Nanobody variants against bacterial glycogen synthase

The target was bacterial glycogen synthase, possibly a single domain of it: MRDLPDGRIRYYGAVNPAARPGEMAGRRLVREWSPQTSRTRTWHETLDHAGNIRQIRPETKFTGGNKVHYQFDTNRKYIGQW

The starting nanobody, numbered sequentially like the target, was: EVQLVESGGGLVQPGGSLTLSCAASGSSSFFERMAWYRQAPGKKRELVAEIYFYGDKDYMDSVKGRFTISRDNAKNSVYLQMNSLRAEDTAVYYCAADRSGRNGRVISHWGQGTLVTVSS

In silico complex, binder last:
């Protein structure tokens, strides 16, 4: 659990290791609650072995009921989605 | 170091429209959340609107239906379209952007503000 500067609270799940050897180390659930809106937001983060966030998949209710995978390079640059 | 620069403020008559823009510069192109805040003289700074990188948005009640927030992830930019402006919308408007730092600590960056004056 981490407090954000504006009073939001973020929860990080444990990293679930990747099933296959490769560039990615694993995936974790992230949940964030806002006291200003009383809303909870949830997404999954895929991490490489250096701890960089390489993929984010938001809860499907925020992306039209479909899984949308936001992709990032090692410098946090958005590089596309699928 | 991330720098946020707001633009688009000015003097406008009640019922008028303005578009605020905020561009981020620096080594990162990803912000999990971008937002607009405002502060009127003698009042606390308040959240006006926020938008997450996947497009989810929220607005304070008094601006719903009049203001629209949007963002361009490729440009690291956030916009606030303000329509049907009222005298009570007069404030300095601030852009904010959040990113995760090392170990998941979130850092919020703030612009210097742009003044919006709604007056006859």
């Amino acid at each position: 659990m981490r407090d954000l500067p504006d009073g939001r609270i973020r929860y990080y799940g444990a990293v679930n290791p990747a099933a296959r050897p490769g560039e990615m180390a694993g995936r974790r659930l992230v949940r964030e609650w806002s006291p200003q809106t009383s809303r909870t937001r949830t997404w999954h983060e895929t991490l490489d072995h250096a701890g960089n966030i390489r993929q984010i998949r938001p809860e499907t209710k925020f992306t039209g009921g479909n899984k949308v995978h936001y992709q990032f390079d090692t410098n946090r640059k958005y590089i596309g989605q699928w | 170091e991330v720098q946020l620069v707001e633009s688009g403020g000015g003097l406008v008559q009640p019922g008028g429209s303005l578009t605020l823009s905020c561009a981020a510069s620096g080594s990162s192109s990803f912000f999990e959340r971008m937002a607009w805040y405002r502060q009127a003289p003698g009042k606390k700074r308040e959240l006006v609107a926020e938008i997450y990188f996947y497009g989810d948005k929220d607005y304070m009640d008094s601006v719903k239906g009049r203001f629209t927030i949007s963002r361009d992830n490729a440009k690291n930019s956030v916009y606030l379209q303000m329509n049907s402006l009222r005298a009570e919308d007069t404030a300095v408007y601030y852009c904010a952007a959040d990113r995760s730092g090392r170990n998941g600590r979130v850092i919020s960056h703030w612009g210097q503000g742009t003044l919006v004056t709604v007056s006859s």

All structures and binding outcomes here were predicted by computation, and none was measured.

1. The first candidate carried the replacement G104W, in the binder's CDR3, and predicted affinity was essentially unchanged. The glycine backbone had hydrogen-bonded to target Y12. Tryptophan instead lay against target Y12 and R28, with its backbone bonding to target R2. Nearby, binder S100 traded its bond to target R76 for one to Y12, and binder N103 lost its bond to R2. These gains and losses may have cancelled, and the starting design was kept.

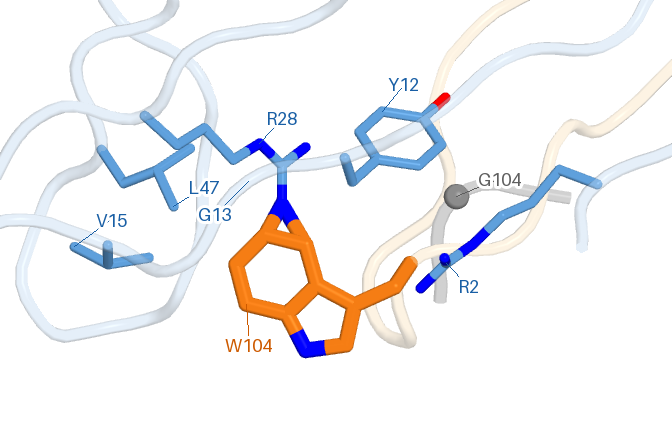
G104W beside target R2, Y12 and R28, with the old side chain in gray, the new one in orange and target residues in blue. Throughout, dashed lines are the polar contacts of just the one model drawn; the text counts only contacts that most of the models share.

2. Next came F30S+D58N, in CDR1 and CDR2, a pair computed to be neutral. Serine gave up the phenylalanine's packing against target I56 and R76, but still touched F72 and added hydrogen bonds to the target backbone at R76 and Y78. At binder position 58, removing the charge exchanged salt bridges with target R39 and R41 for a hydrogen bond to R39. One replacement could have offset the other, or both could have mattered little. Neither was retained.

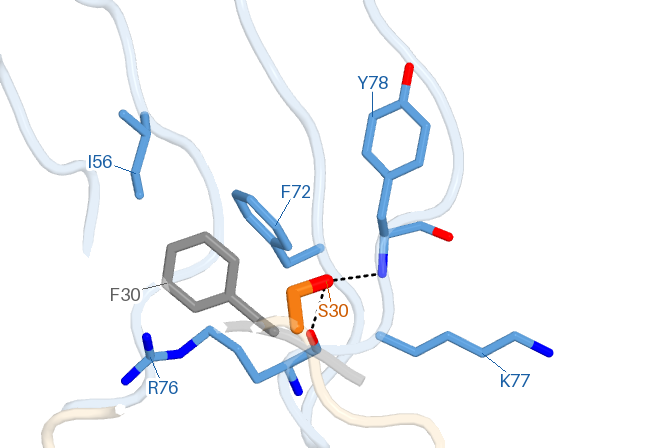
F30S among target I56, F72, R76 and Y78.

3. With Y52N, in CDR2, predicted affinity decreased. The tyrosine had hydrogen-bonded to target E32 while resting against that residue and target R41 and W43. Asparagine only grazed R41. It can form hydrogen bonds too, but it probably lacked the reach and the broad, flat surface that let tyrosine serve polar and aromatic neighbours at once. Y52 stayed.

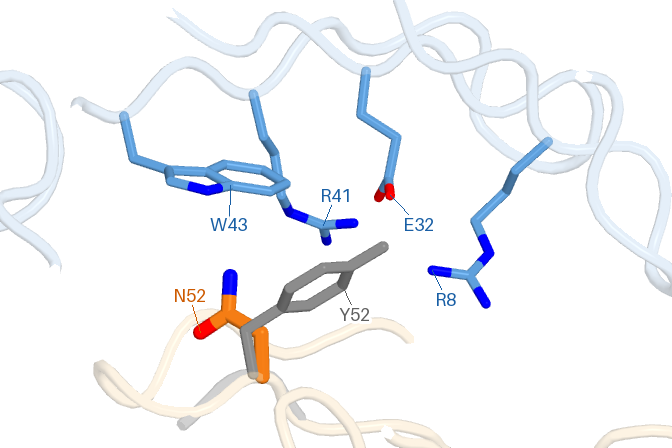
Y52N with target E32, R41 and W43.

4. Y52Q+V106D changed CDR2 and CDR3 together and was computed to be unfavorable. Glutamine kept contact with target R41 but lost target E32 and W43. The new aspartate remained against target L4, hydrogen-bonded to Y12 and formed a salt bridge with R10, while binder E32 lost its own bridge to that arginine. Given the previous candidate, the missing tyrosine was a plausible cause, although V106D was not tested alone. The pair was dropped.

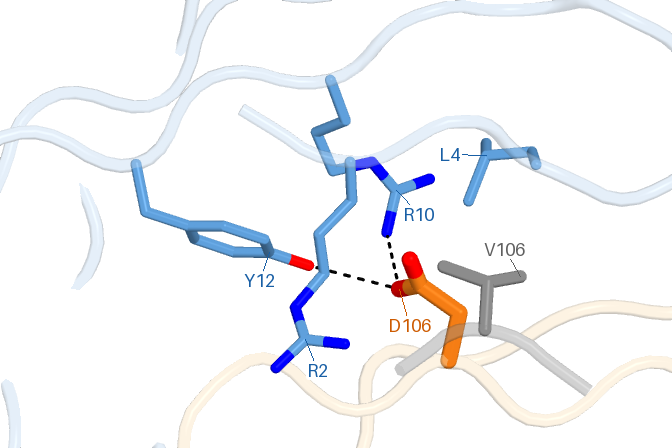
V106D near target L4, R10 and Y12.

5. The CDR3 replacement R99H left predicted affinity about where it was. Arginine had only brushed target R76, and histidine did the same. With so little contact, the size and charge of this side chain seemed to matter little, and the starting sequence remained the best design so far.

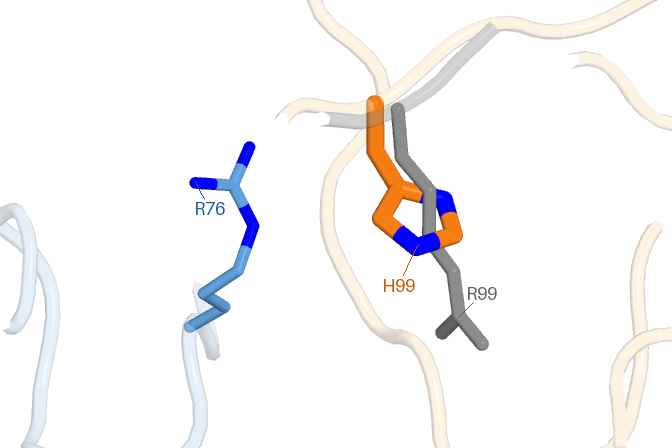
R99H next to target R76.

6. Predicted affinity decreased with F53H, in CDR2. Phenylalanine had sat against target I56 and Y70, and histidine kept both while also reaching W43. Elsewhere, binder F30 lost its packing and its backbone hydrogen bond with target R76, and picked up target Y78. A more polar ring may have suited this largely hydrophobic patch less well, or the cost may have come from disturbing CDR1. The histidine was not kept.

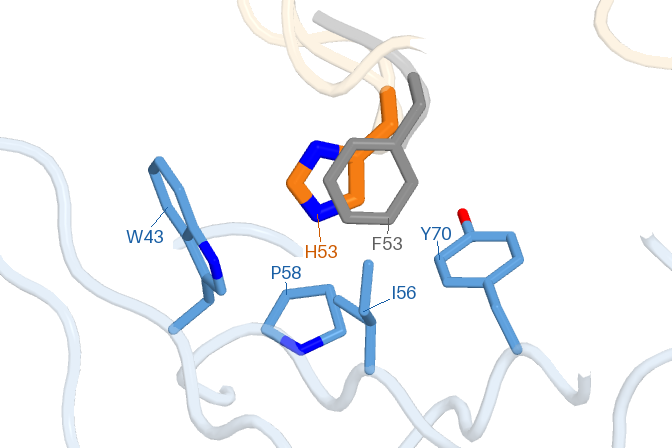
F53H with target W43, I56 and Y70.

7. R105K, in CDR3, made no appreciable difference to computed affinity. Both side chains were positively charged, and both made only glancing contact with target R2. This was a conservative exchange at the edge of the interface, and it was not carried forward.

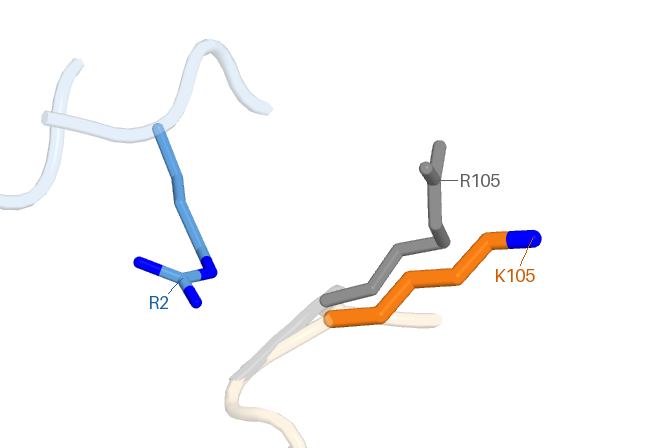
R105K beside target R2.

8. The next candidate combined F30S+G101T, in CDR1 and CDR3, and predicted affinity increased. Serine again lost packing with target I56 and R76, preserved the F72 contact and the backbone pairing with R76, and hydrogen-bonded to the target backbone at R76 and Y78. Binder S29 gained a bond to the backbone of target N75 and binder F53 reached target F72, while binder S100 lost its bond to R76. Position 101 had no steady target contact as either residue, though threonine might have stiffened the loop. Neither replacement was tested alone, so the gain belonged to the pair, and this candidate became the best design so far.

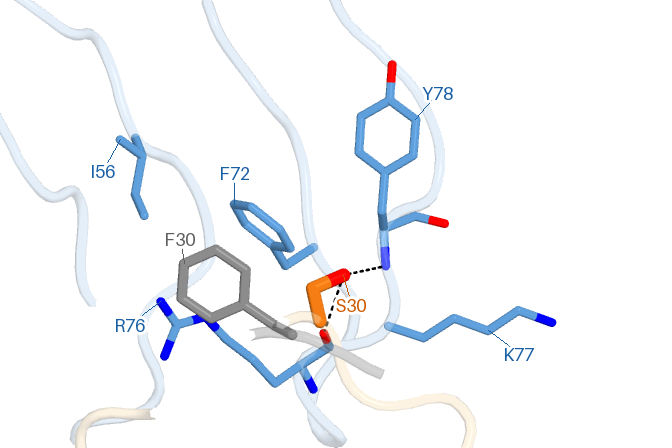
F30S with target I56, F72, R76 and Y78.

9. On that new background, S29M in CDR1 was computed to be neutral. Serine's hydrogen bond to the backbone of target N75 gave way to methionine lying along target R76. A small polar contact and a nonpolar one were apparently of similar value here, and S29 stayed.

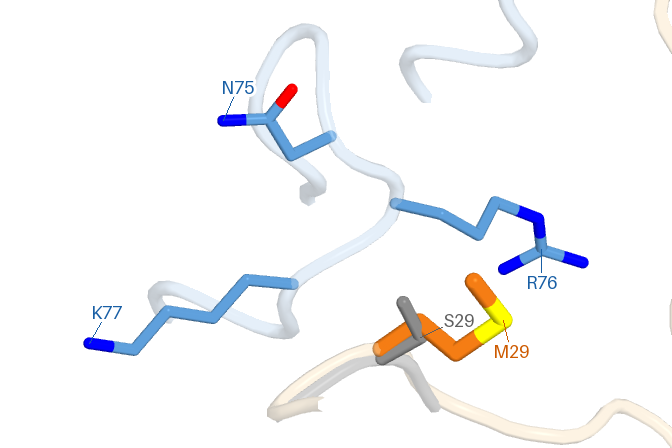
S29M near target N75, R76 and K77.

10. With E32S+Y54R, in CDR1 and CDR2, predicted affinity decreased sharply. Binder E32 had formed a salt bridge with target R10, and binder Y54 had nestled among target P58, F62 and Y70. The candidate could not be placed reliably on the target, so its new contacts were unknown. Losing aromatic packing was one possible cause, and making the binder more positive opposite an arginine-rich surface was another. The two replacements could not be judged separately, and both were discarded.

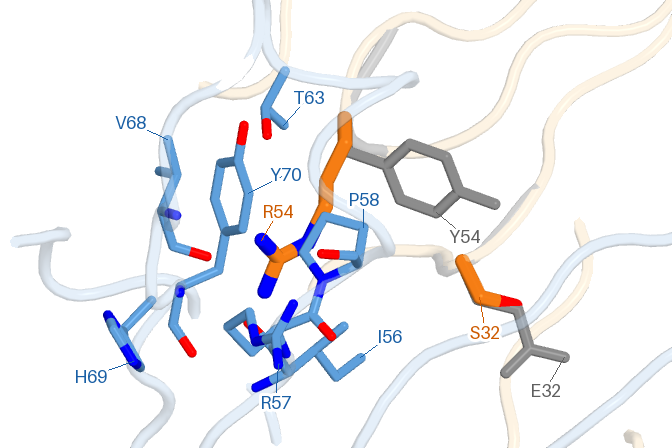
E32S+Y54R laid onto the earlier design's pose, with target I56, P58 and Y70.

11. R33Q, in CDR1, left computed affinity much the same. Arginine had formed a salt bridge with target D6, but had also sat close to the like charge of target R8. Glutamine still touched R8, with neither the attraction nor the repulsion, which may explain the even result. Around it, binder E32 exchanged its bridge to target R10 for contact with W43, and binder Y37 met target D6. R33 was retained.

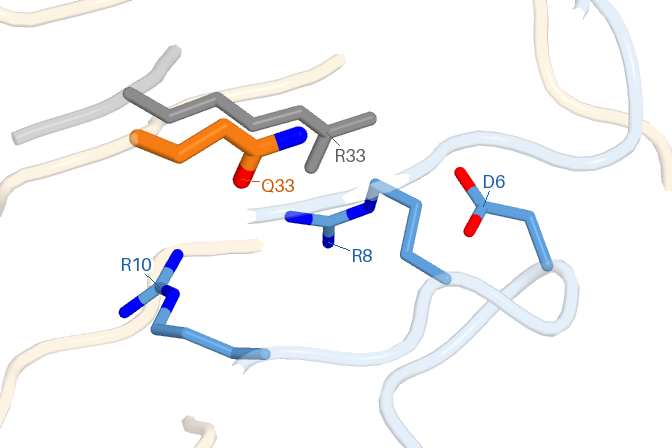
R33Q among target D6, R8 and R10.

12. F53V, in CDR2, was computed to be favorable. In this background the phenylalanine had touched target Y70, F72 and Y78, whereas the smaller valine settled against I56 and F72. Binder Y52 gained contact with target W43, framework N73 met target Y78, and binder S100 recovered its backbone bond to target R76, although binder N103 lost its bond to target R2. Taken with the earlier histidine, this suggested that a compact hydrophobic side chain suited the site, perhaps by letting its neighbours seat better. V53 joined S30 and T101 in the best design so far.

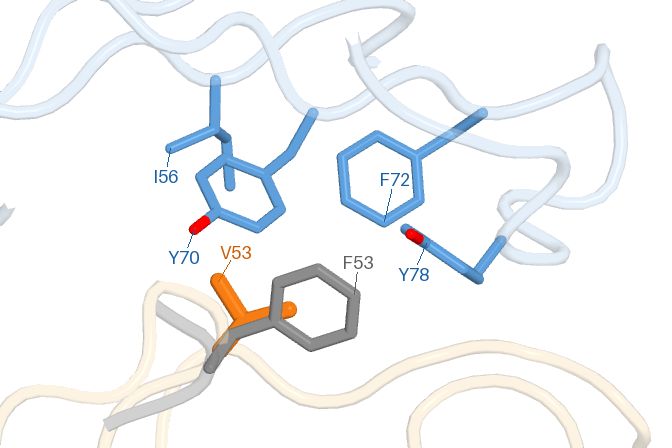
F53V with target I56, Y70, F72 and Y78.

13. S30F returned phenylalanine to CDR1, and predicted affinity increased. Serine had packed only against target F72, while the ring reached target I53, I56, F72 and R76 and preserved the backbone pairing with R76. Binder S29 shifted its hydrogen bond from target N75 to R76, and binder E32 lost its bridge to target R10. Broader hydrophobic contact probably accounted for the gain. Serine had been part of a favorable pair earlier, but this comparison isolated position 30, now with V53 and T101 present. F30 was carried forward.

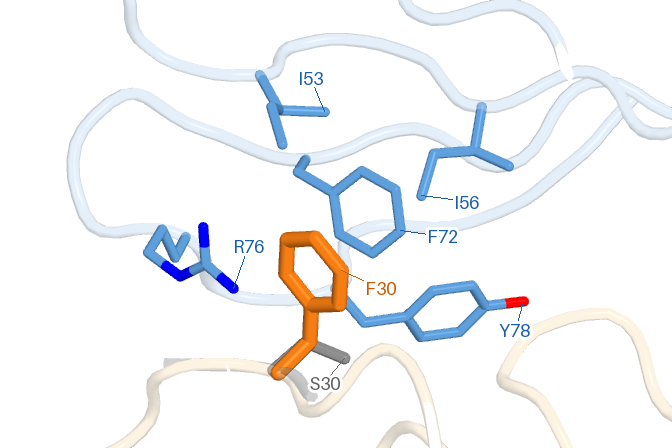
S30F among target I53, I56, F72 and R76.

14. The CDR3 replacement G104K was computed to be unfavorable. Glycine's backbone hydrogen bond to target Y12 disappeared. Lysine lay against target R2 and Y12, but brought its positive charge close to target R2 and R28. Because bulky tryptophan had been tolerated here in the starting design, repulsion seemed a likelier explanation than size. G104 stayed.

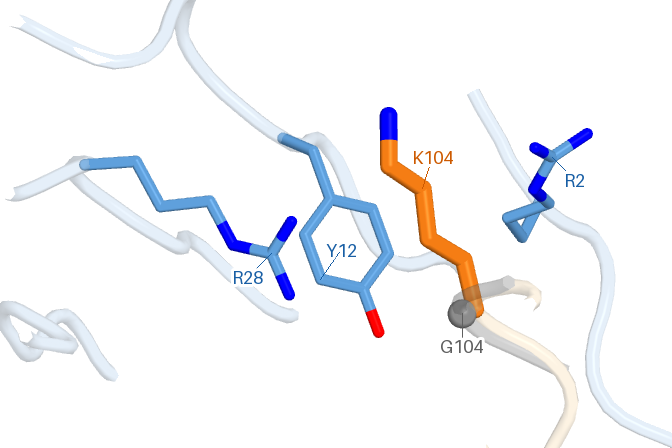
G104K beside target R2, Y12 and R28.

15. Y52D, in CDR2, produced a large decrease in predicted affinity. No dependable binding arrangement emerged, so the aspartate's contacts could not be described. The replacement removed the tyrosine that had engaged target E32, R41 and W43, and in the old arrangement it would have put a negative charge near target E32. Every candidate lacking this tyrosine had fared worse, which pointed to the lost side chain as a shared cause, with charge a possible further penalty. Y52 was kept.

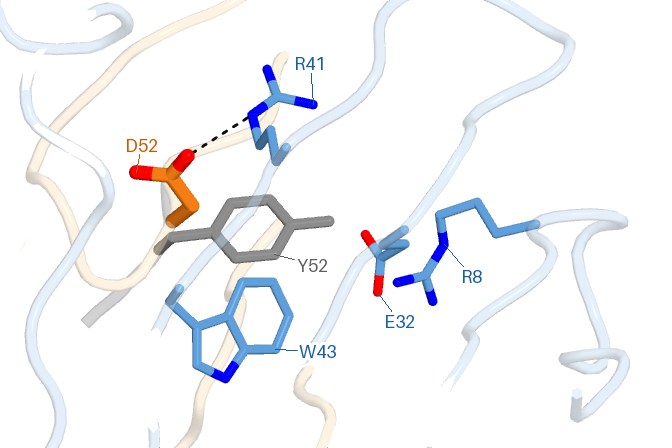
Y52D with target R8, E32, R41 and W43.

16. Predicted affinity held steady with K57T, in CDR2. Both lysine and threonine hydrogen-bonded to target R39 through their backbone. Since that bond used no side-chain atoms of the binder, the replacement presumably had little to disturb, and the best design so far was unchanged.

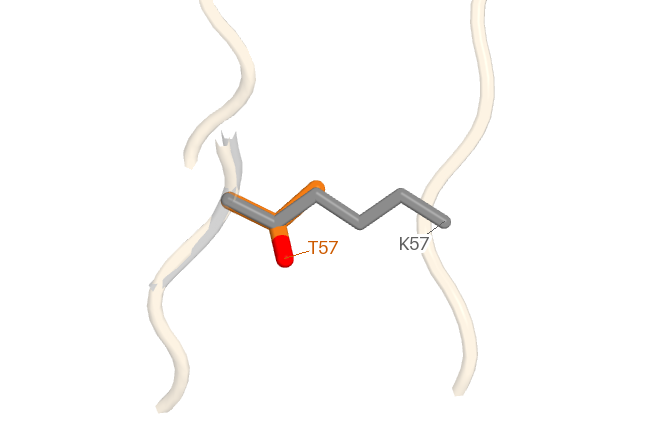
K57T, with no target residue close enough to be drawn.

17. R105K was tried again in CDR3, now alongside V53 and T101, and was computed to be neutral. Lysine, like arginine, merely skimmed target R2, so the changes elsewhere had apparently given this position no larger role. R105 remained.

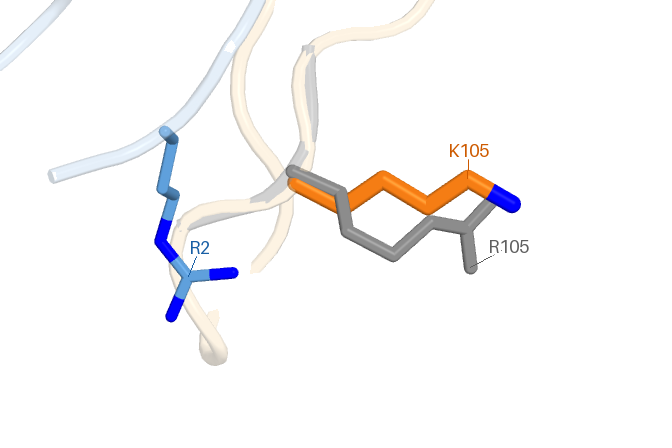
R105K next to target R2.

The best design overall was candidate 13, which differed from the start by F53V+G101T and had a far higher predicted affinity: EVQLVESGGGLVQPGGSLTLSCAASGSSSFFERMAWYRQAPGKKRELVAEIYVYGDKDYMDSVKGRFTISRDNAKNSVYLQMNSLRAEDTAVYYCAADRSTRNGRVISHWGQGTLVTVSS

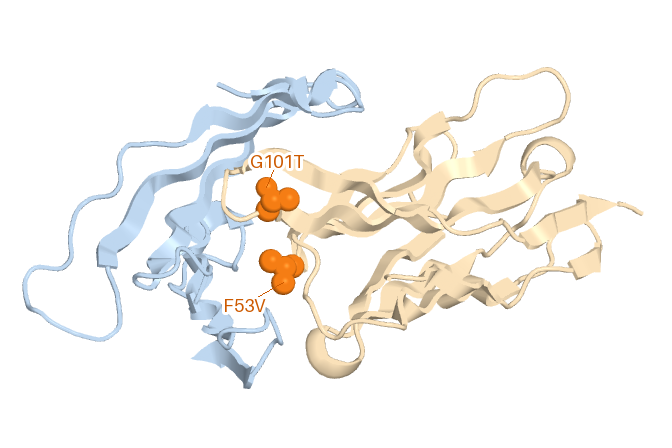
The whole final complex, with the target in pale blue, the binder in pale orange and the side chains that differ from the start as orange spheres.

Taken together, the predictions favored a binder with an aromatic and hydrophobic centre. Binder Y52 had the clearest support, with its ring against target R41 and W43 and a hydrogen bond to target E32. Position 53 did best as a compact valine near target F72, and alongside it position 30 did better as phenylalanine, covering target I53, I56 and F72. Binder Y54 lay among target W43, P58, F62 and Y70, though it was only ever replaced as part of a pair. T101 likewise arrived in a pair, and no direct contact explained any benefit from it.

Around that centre, the confidently modelled final complex matched acidic binder residues to target arginines: E50 to R41, D56 and D58 to R39 and R41, D98 to R8, and E32 to R76. None of these acids was tested individually. Binder positions 29, 33, 57, 99 and 105 tolerated the replacements tried, without gain. The predictions argued against smaller polar or acidic residues at 52, histidine at 53, the combination E32S+Y54R, and a positive charge at 104, where the target already presented R2 and R28.